Student: The target is a bacterial transporter, possibly just one domain of it.

Target sequence: MTDPLHGVTLQTIVERLADEYGWEGLAQRVPVRCFQYDPSVQSSLKFLRKTPWARARVEALYVDLVTR

Starting minibinder: SLLLLEALSDRLVEALERSEELREFAAKFAEIVRRLRASGGGGISEVYEEFDEIMTELAEQGQADRELFDLFEKITELFDELEDEEEEDEEED

Here is the predicted structure of the unmutated complex.
Amino acid sequence: MTDPLHGVTLQTIVERLADEYGWEGLAQRVPVRCFQYDPSVQSSLKFLRKTPWARARVEALYVDLVTR
Amino acid sequence: SLLLLEALSDRLVEALERSEELREFAAKFAEIVRRLRASGGGGISEVYEEFDEIMTELAEQGQADRELFDLFEKITELFDELEDEEEEDEEED
């Protein structure tokens, strides 16, 4: 199976999404506090690593981006 | 933390019931909330796992709105607090 997430770190995913959409755009697409208030790659990783439902949405958004 | 978790879970159920597409999920959460209430917080890690599985499914479908994500996040924080309390209880009362 070709998995666009294969070999891609969560850090890379967050960096790519923040670069593409900006933190405001990312927060509009995935409205969680770590993207809304004092966003950073590090705070986002801390939250997403412990929060499977948020990580799933972020990963889905990344897959949409790279497969468009 | 437990009483607030129950209250937020009830609000989550209400939010899901507004959508016919999501009403199935509302029923699942409502059942879990009833079990949580009945147990008085027993088995919190299992309850968290059940909540997390359903929340993940909703998030993957892209059907969760801002209100639902806010509730998910608050509920997750309360589960984290309750799990931390279980670890401290192992220090013996």

Tutor: The structures and effects on binding that follow are a prediction model's presumably reasonable guesses, not measurements.

Student: The binder's K74, on helix 4, only grazes the target's R33. Does K74D leave binding unchanged?

Tutor: No, predicted binding goes up, and this variant becomes the incumbent, the design to beat. D74 forms a salt bridge with R33, so a likely repulsion between positive charges turns into attraction.

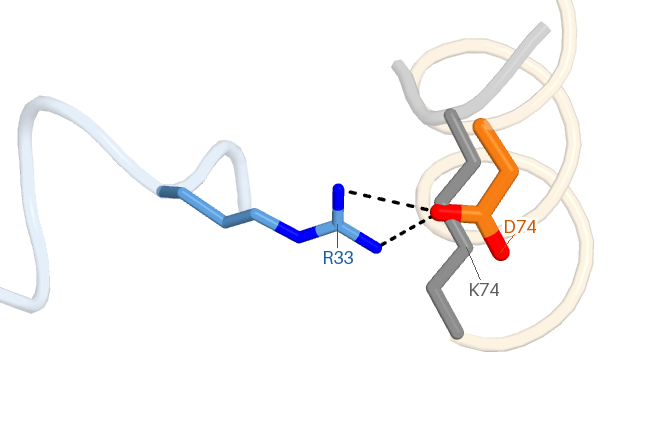
K74D beside the target's R33, with the old side chain gray, the new one orange and target residues blue. These views use one predicted model apiece and draw its polar contacts as dashes; the description keeps to bonds found in a majority of the models.

Student: I'm thinking about M55H+R66F+F69K. The binder's M55 rests on the target's W53, R66 on its P31, and F69 on its P31, W53 and R57. Worth it?

Tutor: Probably not; binding is predicted to fall sharply, and the binder has no reliable placement. Polar replacements for the greasy groups around W53 may be responsible, though no mutation is isolated.

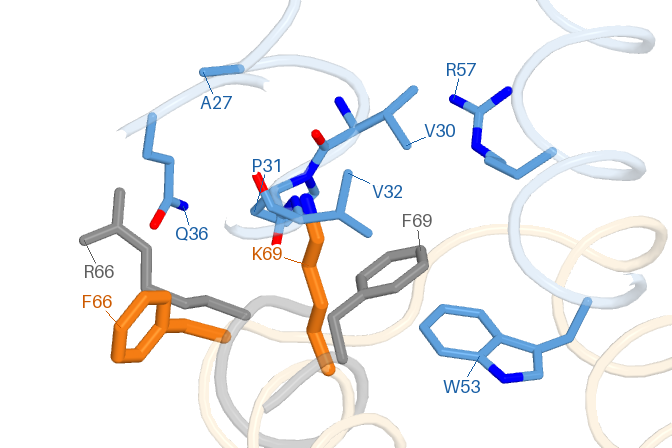
F69K and R66F, laid onto the earlier pose, near the target's P31, W53 and R57.

Student: On helix 3, the binder's D52 touches the target's P52. M55 and T56 touch the target's W53, with T56 hydrogen-bonding to its backbone. Is D52N+M55V+T56I a weaker or stronger partner?

Tutor: Stronger, it appears, making it the incumbent. N52 keeps the P52 contact, touches W53 and takes over the backbone hydrogen bond. V55 stays against W53, while I56 spans W53 and the target's A56. The binder's Y48, A59 and T76 also gain contacts. Plausibly, moving the hydrogen bond frees position 56 for nonpolar packing, but the credit is shared.

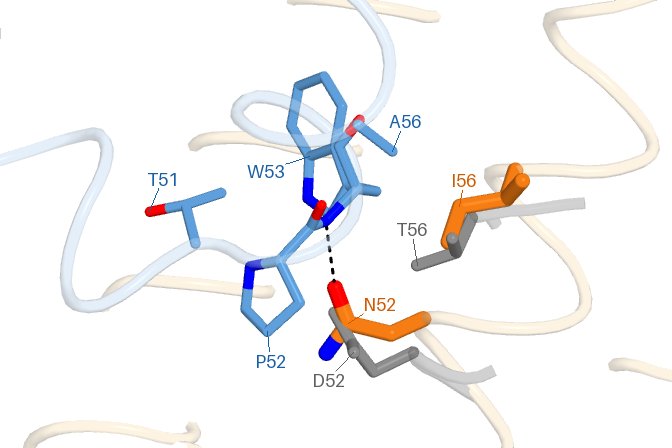
T56I and D52N with the target's P52, W53 and A56.

Student: The binder's A59 now touches the target's R57, F69 touches its P31 and W53, and E77 pairs with its R33. Does A59L+F69Y+E77H leave binding unchanged?

Tutor: No, computed binding rises, and all three carry forward. L59 reaches both W53 and R57, and Y69 keeps the old ring's partners. H77 gives up the salt bridge and merely brushes the target's R33 and F47, while the binder's N52 loses its packing against W53. Leucine's reach may outweigh those losses.

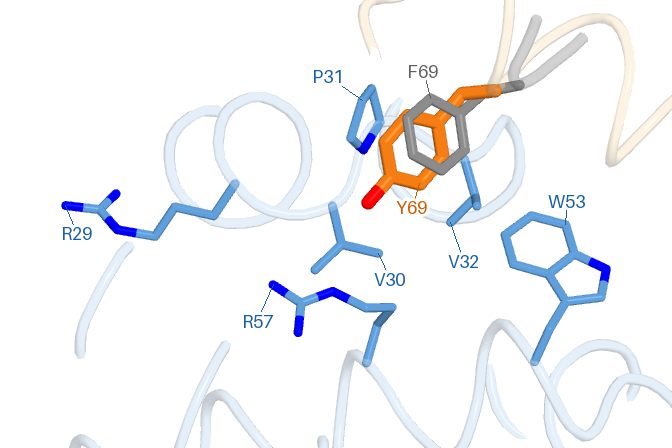
F69Y among the target's P31, V32, W53 and R57.

Student: What about L59V, given that this leucine lies against the target's W53 and R57? Worth it?

Tutor: Probably not; binding is expected to fall. V59 retains R57 but loses W53, presumably because valine is too short. The incumbent keeps leucine.

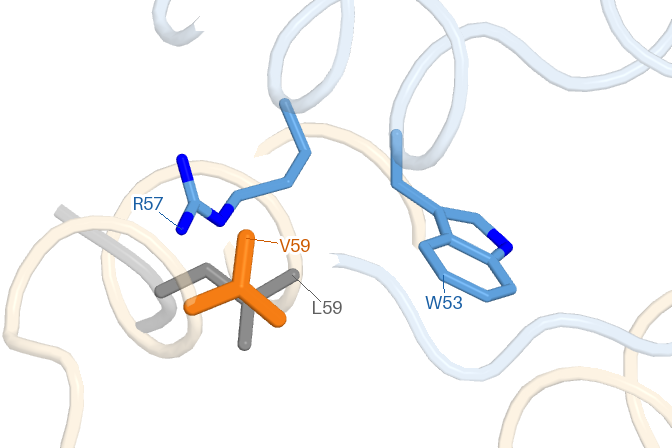
L59V with the target's W53 and R57.

Student: The binder's N52 touches the target's P52 and bonds to its W53 backbone. V55 and I56 meet W53, and I56 also meets the target's A56. Is N52I+V55I+I56V weaker or stronger?

Tutor: Apparently neither, so the incumbent stays. I52 keeps P52 without the hydrogen bond, I55 and V56 keep W53, and the A56 contact goes. The binder's Y48 loses a hydrogen bond to the target's K50, while Y69 picks up the target's V32. Added nonpolar contact may offset the losses.

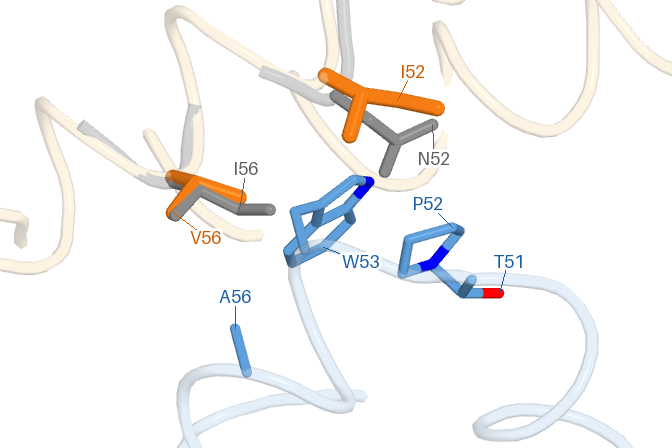
N52I and I56V near the target's P52, W53 and A56.

Student: Starting again from the binder's I56, against the target's W53 and A56, does I56L leave binding unchanged?

Tutor: No, modelled binding goes down, so isoleucine stays. L56 keeps A56 but loses W53, and new contacts from the binder's E73 don't compensate. Isoleucine, valine and threonine all reach W53 from here, suggesting that branching close to the backbone helps.

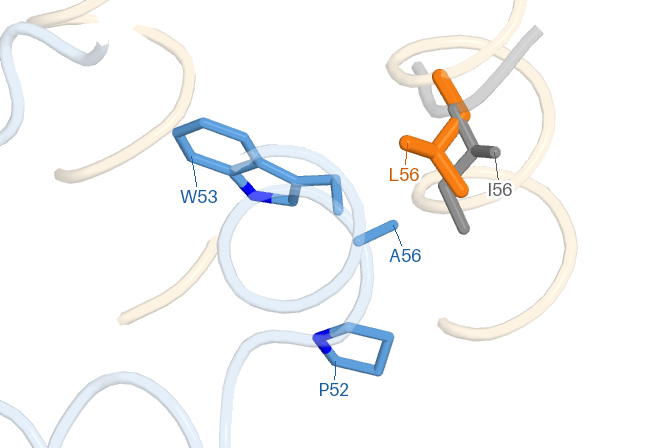
I56L beside the target's W53 and A56.

Student: I'm considering N52M+F72H+D74G. The binder's N52 holds the target's P52 and W53 backbone, F72 lies against W53, and D74 pairs with the target's R33. Worth it?

Tutor: Probably not; a large drop is predicted, with no trustworthy arrangement of the complex. Giving up a hydrogen bond, a nonpolar ring and a salt bridge together may be too much, and glycine can destabilize a helix.

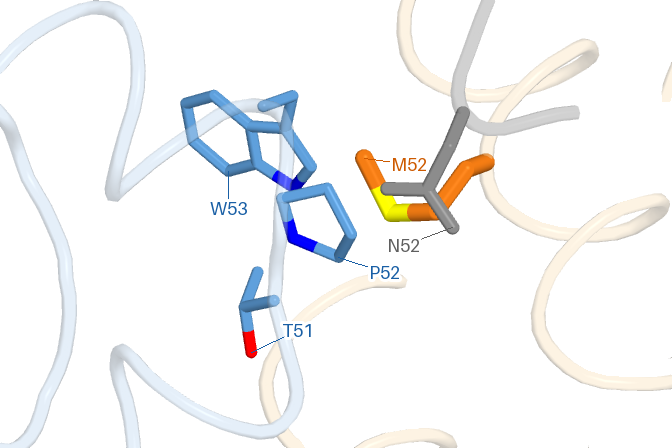
N52M near the target's T51, P52 and W53.

Student: The binder's D70 forms a salt bridge with the target's R33, H77 skims its R33 and F47, and D89 has no lasting contact. Is D70S+H77L+D89L weaker or stronger?

Tutor: Neither, by prediction, and the incumbent stands. S70 hydrogen-bonds to R33 through its side chain and backbone, perhaps substituting for the salt bridge. L77 hardly meets R33, and L89 remains uninvolved.

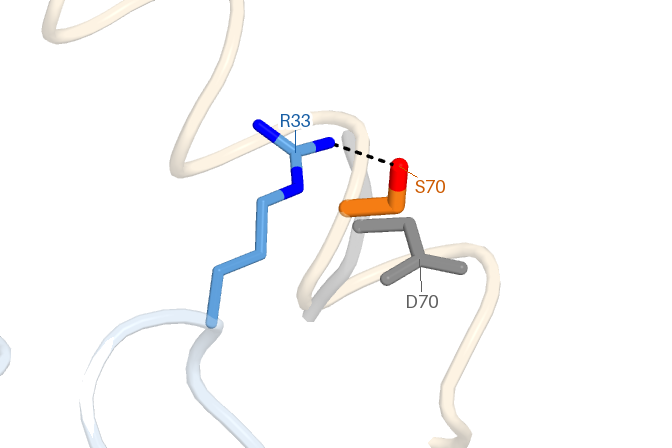
D70S beside the target's R33.

Student: The binder's I56 covers the target's W53 and A56, L59 its W53 and R57, and D74 pairs with its R33. Does I56V+L59I+D74G leave binding unchanged?

Tutor: No, predicted binding falls, so we keep the incumbent. V56 and I59 hold only W53, G74 makes no stable contact, and the binder's D70 also loses its bridge to R33. I56V already appeared in a neutral variant, which casts some suspicion on the other mutations.

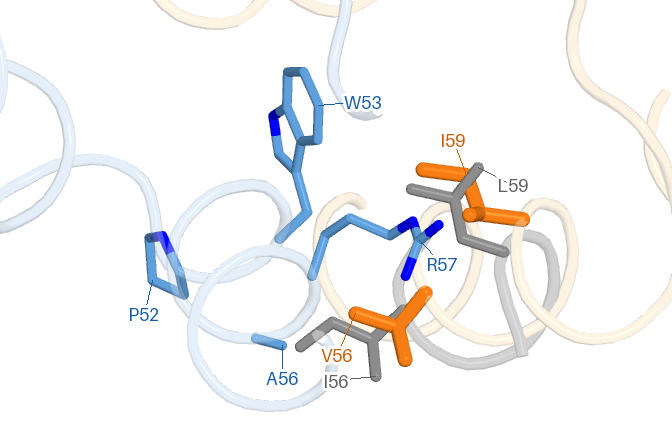
I56V and L59I with the target's W53, A56 and R57.

Student: The binder's Y48 touches the target's P52 and bonds to its K50 backbone. E73 lies against the target's R33 and F47 and bonds to the R33 backbone, with H77 just brushing both residues. Is Y48F+E73L+H77N worth it?

Tutor: Probably not; computed binding drops steeply. F48 loses steady contact and N77 only grazes R33. L73 fits against the target's V32, R33 and F47 but cannot make the hydrogen bond. The binder's L59 also lets go of the target's R57, and D70 of R33. Packing alone may not replace the polar anchors.

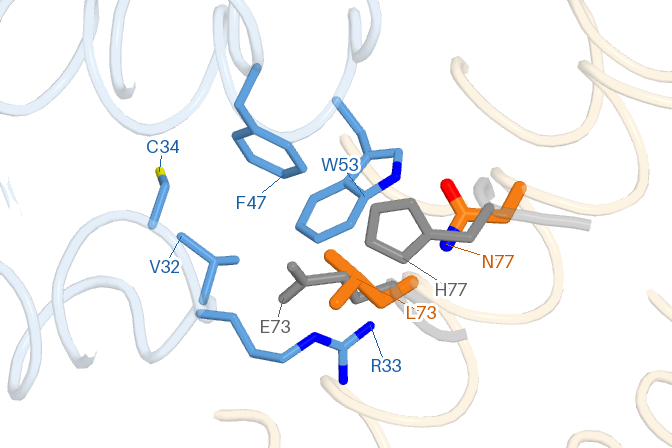
E73L and H77N near the target's V32, R33 and F47.

Student: Y48R+L59A+E73K changes the binder's contacts with the target's K50 and P52, W53 and R57, and R33 and F47, respectively. Weaker or stronger?

Tutor: Much weaker, it appears, and the binding geometry is uncertain. Positive charges near K50 and R33 would probably be repelled, while alanine sacrifices leucine's reach.

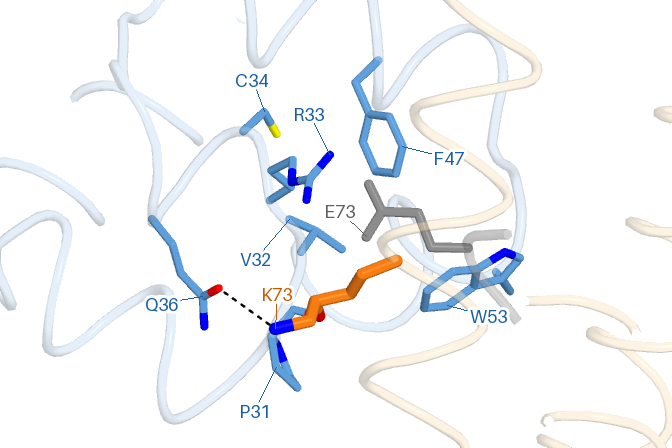
E73K with the target's V32, R33 and F47.

Student: The binder's V55 sits on the target's W53, R66 skims its P31, and E73 holds its R33 and F47. Does V55Y+R66L+E73R leave binding unchanged?

Tutor: No, predicted binding falls a long way, with no dependable placement. Arginine facing R33 is a likely cause, though tyrosine could also crowd W53.

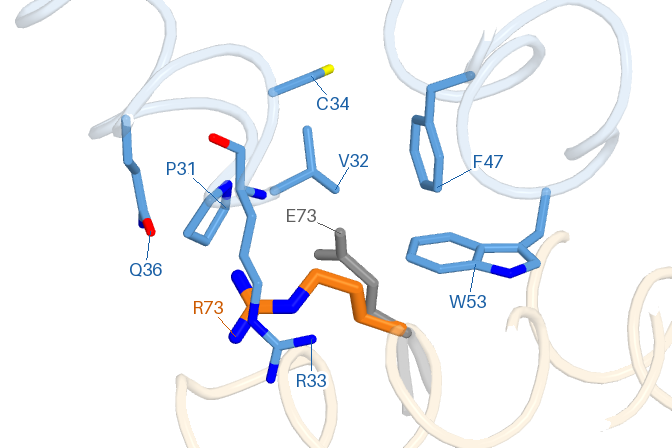
E73R, laid onto the earlier pose, near the target's V32, R33 and F47.

Student: How about F51H+E73R+D74N? The binder's F51 scarcely meets the target's W53, while E73 and D74 engage its R33. Worth it?

Tutor: Probably not; another large loss is predicted, without a credible complex. Every variant with a positive residue at 73 fares this way, consistent with repulsion from R33, although each carries other mutations.

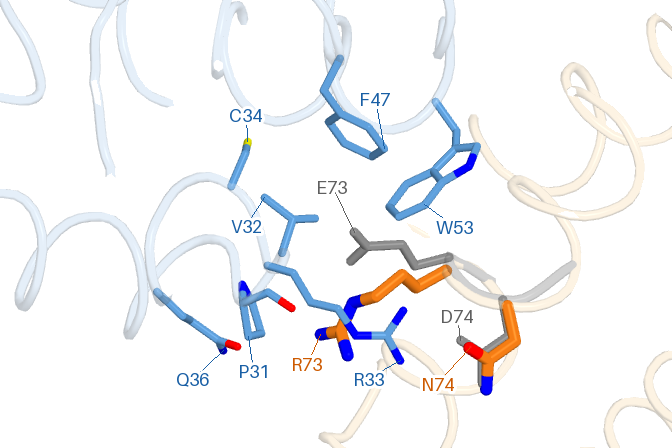
E73R and D74N, laid onto the earlier pose, around the target's R33 and F47.

Student: The binder's R66 brushes the target's P31, Y69 lies against its P31 and W53, and F72 against W53. Is R66K+Y69D+F72Y weaker or stronger?

Tutor: Weaker, it appears, so the incumbent remains. K66 has no steady contact, Y72 preserves the W53 contact, and D69 touches only P31. Losing the ring at 69 probably leaves W53 less covered.

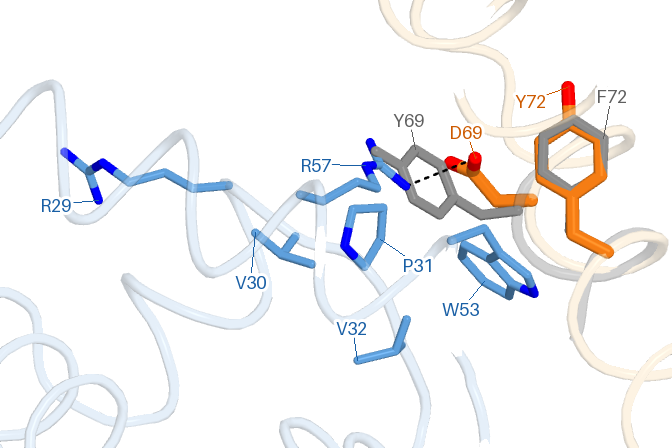
Y69D and F72Y near the target's P31 and W53.

Student: The binder's D80 makes a salt bridge with the target's K50. Does D80H leave binding unchanged?

Tutor: No, predicted binding goes up, and this is the new incumbent. H80 rests against K50 and hydrogen-bonds to its backbone. That close fit may be worth more than a salt bridge to a flexible lysine tip, where water competes.

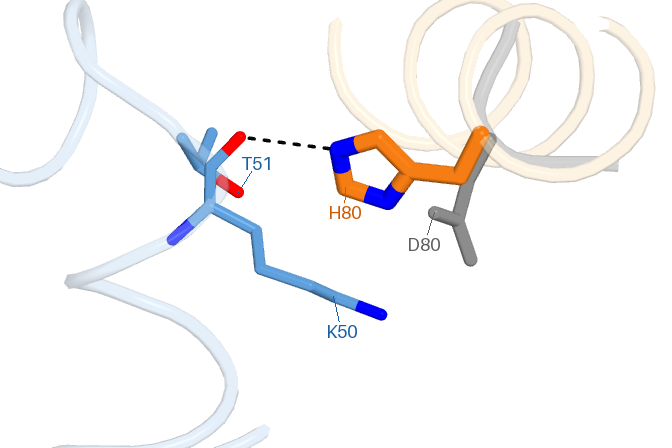
D80H beside the target's K50 and T51.

Student: I'm thinking about N52R, where the asparagine touches the target's P52 and bonds to its W53 backbone. Worth it?

Tutor: Probably not; binding is expected to fall sharply. R52 keeps P52 but loses the hydrogen bond. The binder's Y48 slips off P52 and L59 off the target's R57, though Y69 gains its V32. The neutral variant containing N52I also lacked that bond, so arginine's length or charge probably adds to the damage.

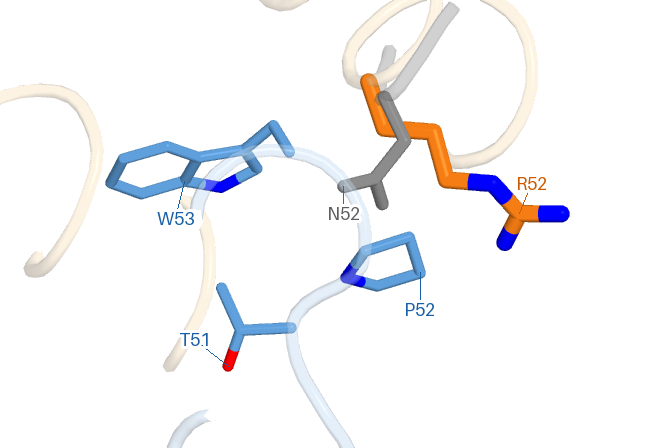
N52R with the target's T51, P52 and W53.

Student: The binder's K28 has no regular contact. E73 meets the target's V32, R33 and F47 and bonds to the R33 backbone, while T76 hydrogen-bonds to its W53. Is K28D+E73D+T76S weaker or stronger?

Tutor: Weaker, it appears, so none carries forward. D28 stays uninvolved and S76 keeps its bond. D73 retains V32 and the backbone bond and forms a salt bridge with R33, but no longer lies against R33 or F47. The binder's D70 loses its bridge, while H77 and H80 gain contacts. Glutamate's length may matter alongside its charge.

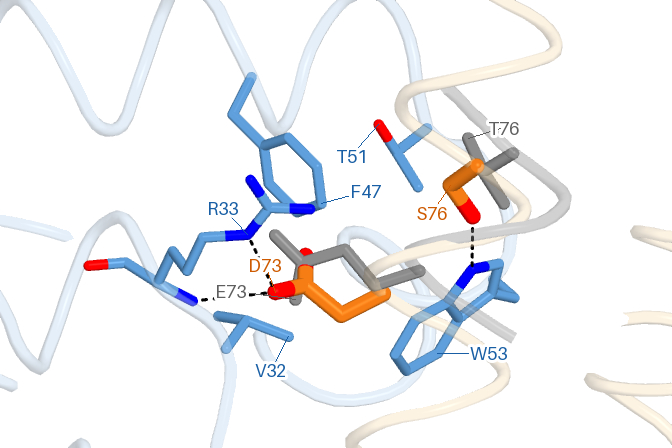
E73D and T76S near the target's V32, R33, F47 and W53.

Student: The binder's Y69 lies against the target's P31 and W53. Does Y69E leave binding unchanged?

Tutor: No, computed binding goes down. E69 keeps P31 but loses W53, and salt bridges from E69 to the target's R57 and E73 to its R33 don't make up for it. As with Y69D, the missing ring is the likely reason.

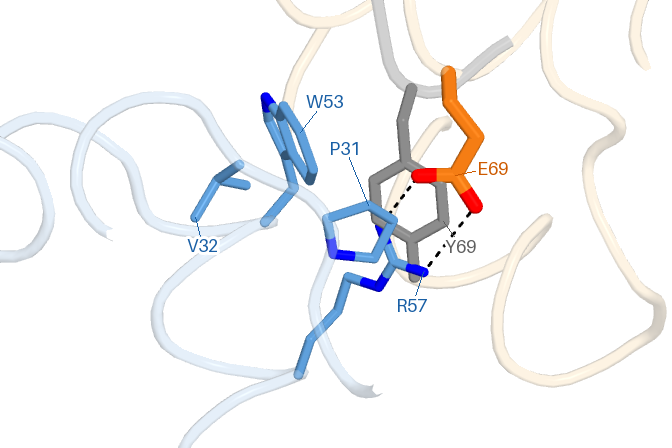
Y69E among the target's P31, W53 and R57.

Student: Which design comes out best?

Tutor: The incumbent carrying D52N+M55V+T56I+A59L+F69Y+K74D+E77H+D80H. It is predicted to bind far better than the starting design, with a confidently modelled interface.

Final sequence: SLLLLEALSDRLVEALERSEELREFAAKFAEIVRRLRASGGGGISEVYEEFNEIVIELLEQGQADRELYDLFEDITHLFHELEDEEEEDEEED

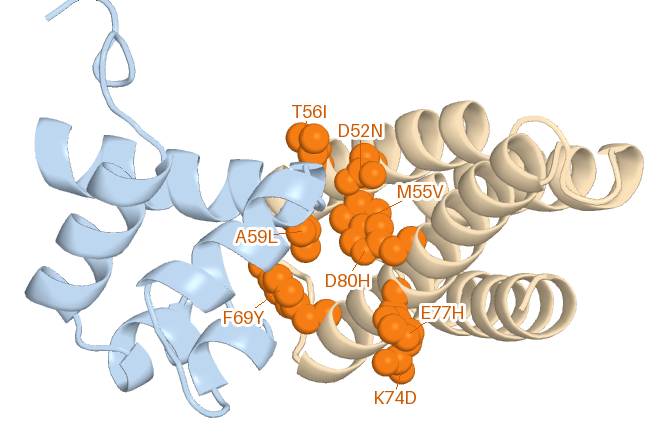
The final complex, with the target pale blue, the binder pale orange and side chains that differ from the start as orange spheres.

Student: So what does this target want from a binder?

Tutor: The predictions favor a nonpolar cradle around the target's W53: valine or perhaps isoleucine at binder position 55, isoleucine at 56, leucine at 59, and aromatic rings at 69 and 72, with T76 supplying a hydrogen bond.

Around the target's R33 they favor acids, especially aspartate at 74 and glutamate at 73, which also reaches the target's V32 and F47. Position 70 seems to accept serine, and 77 looks tolerant. Along the target's K50 to W53, they favor the binder's Y48, N52 and H80, which combine packing with hydrogen bonds to the backbone.

They argue against positive charge at 73 or 74, arginine at 52, leucine at 56, valine at 59 and acids at 69, where even a new salt bridge doesn't appear to repay the lost contact with W53.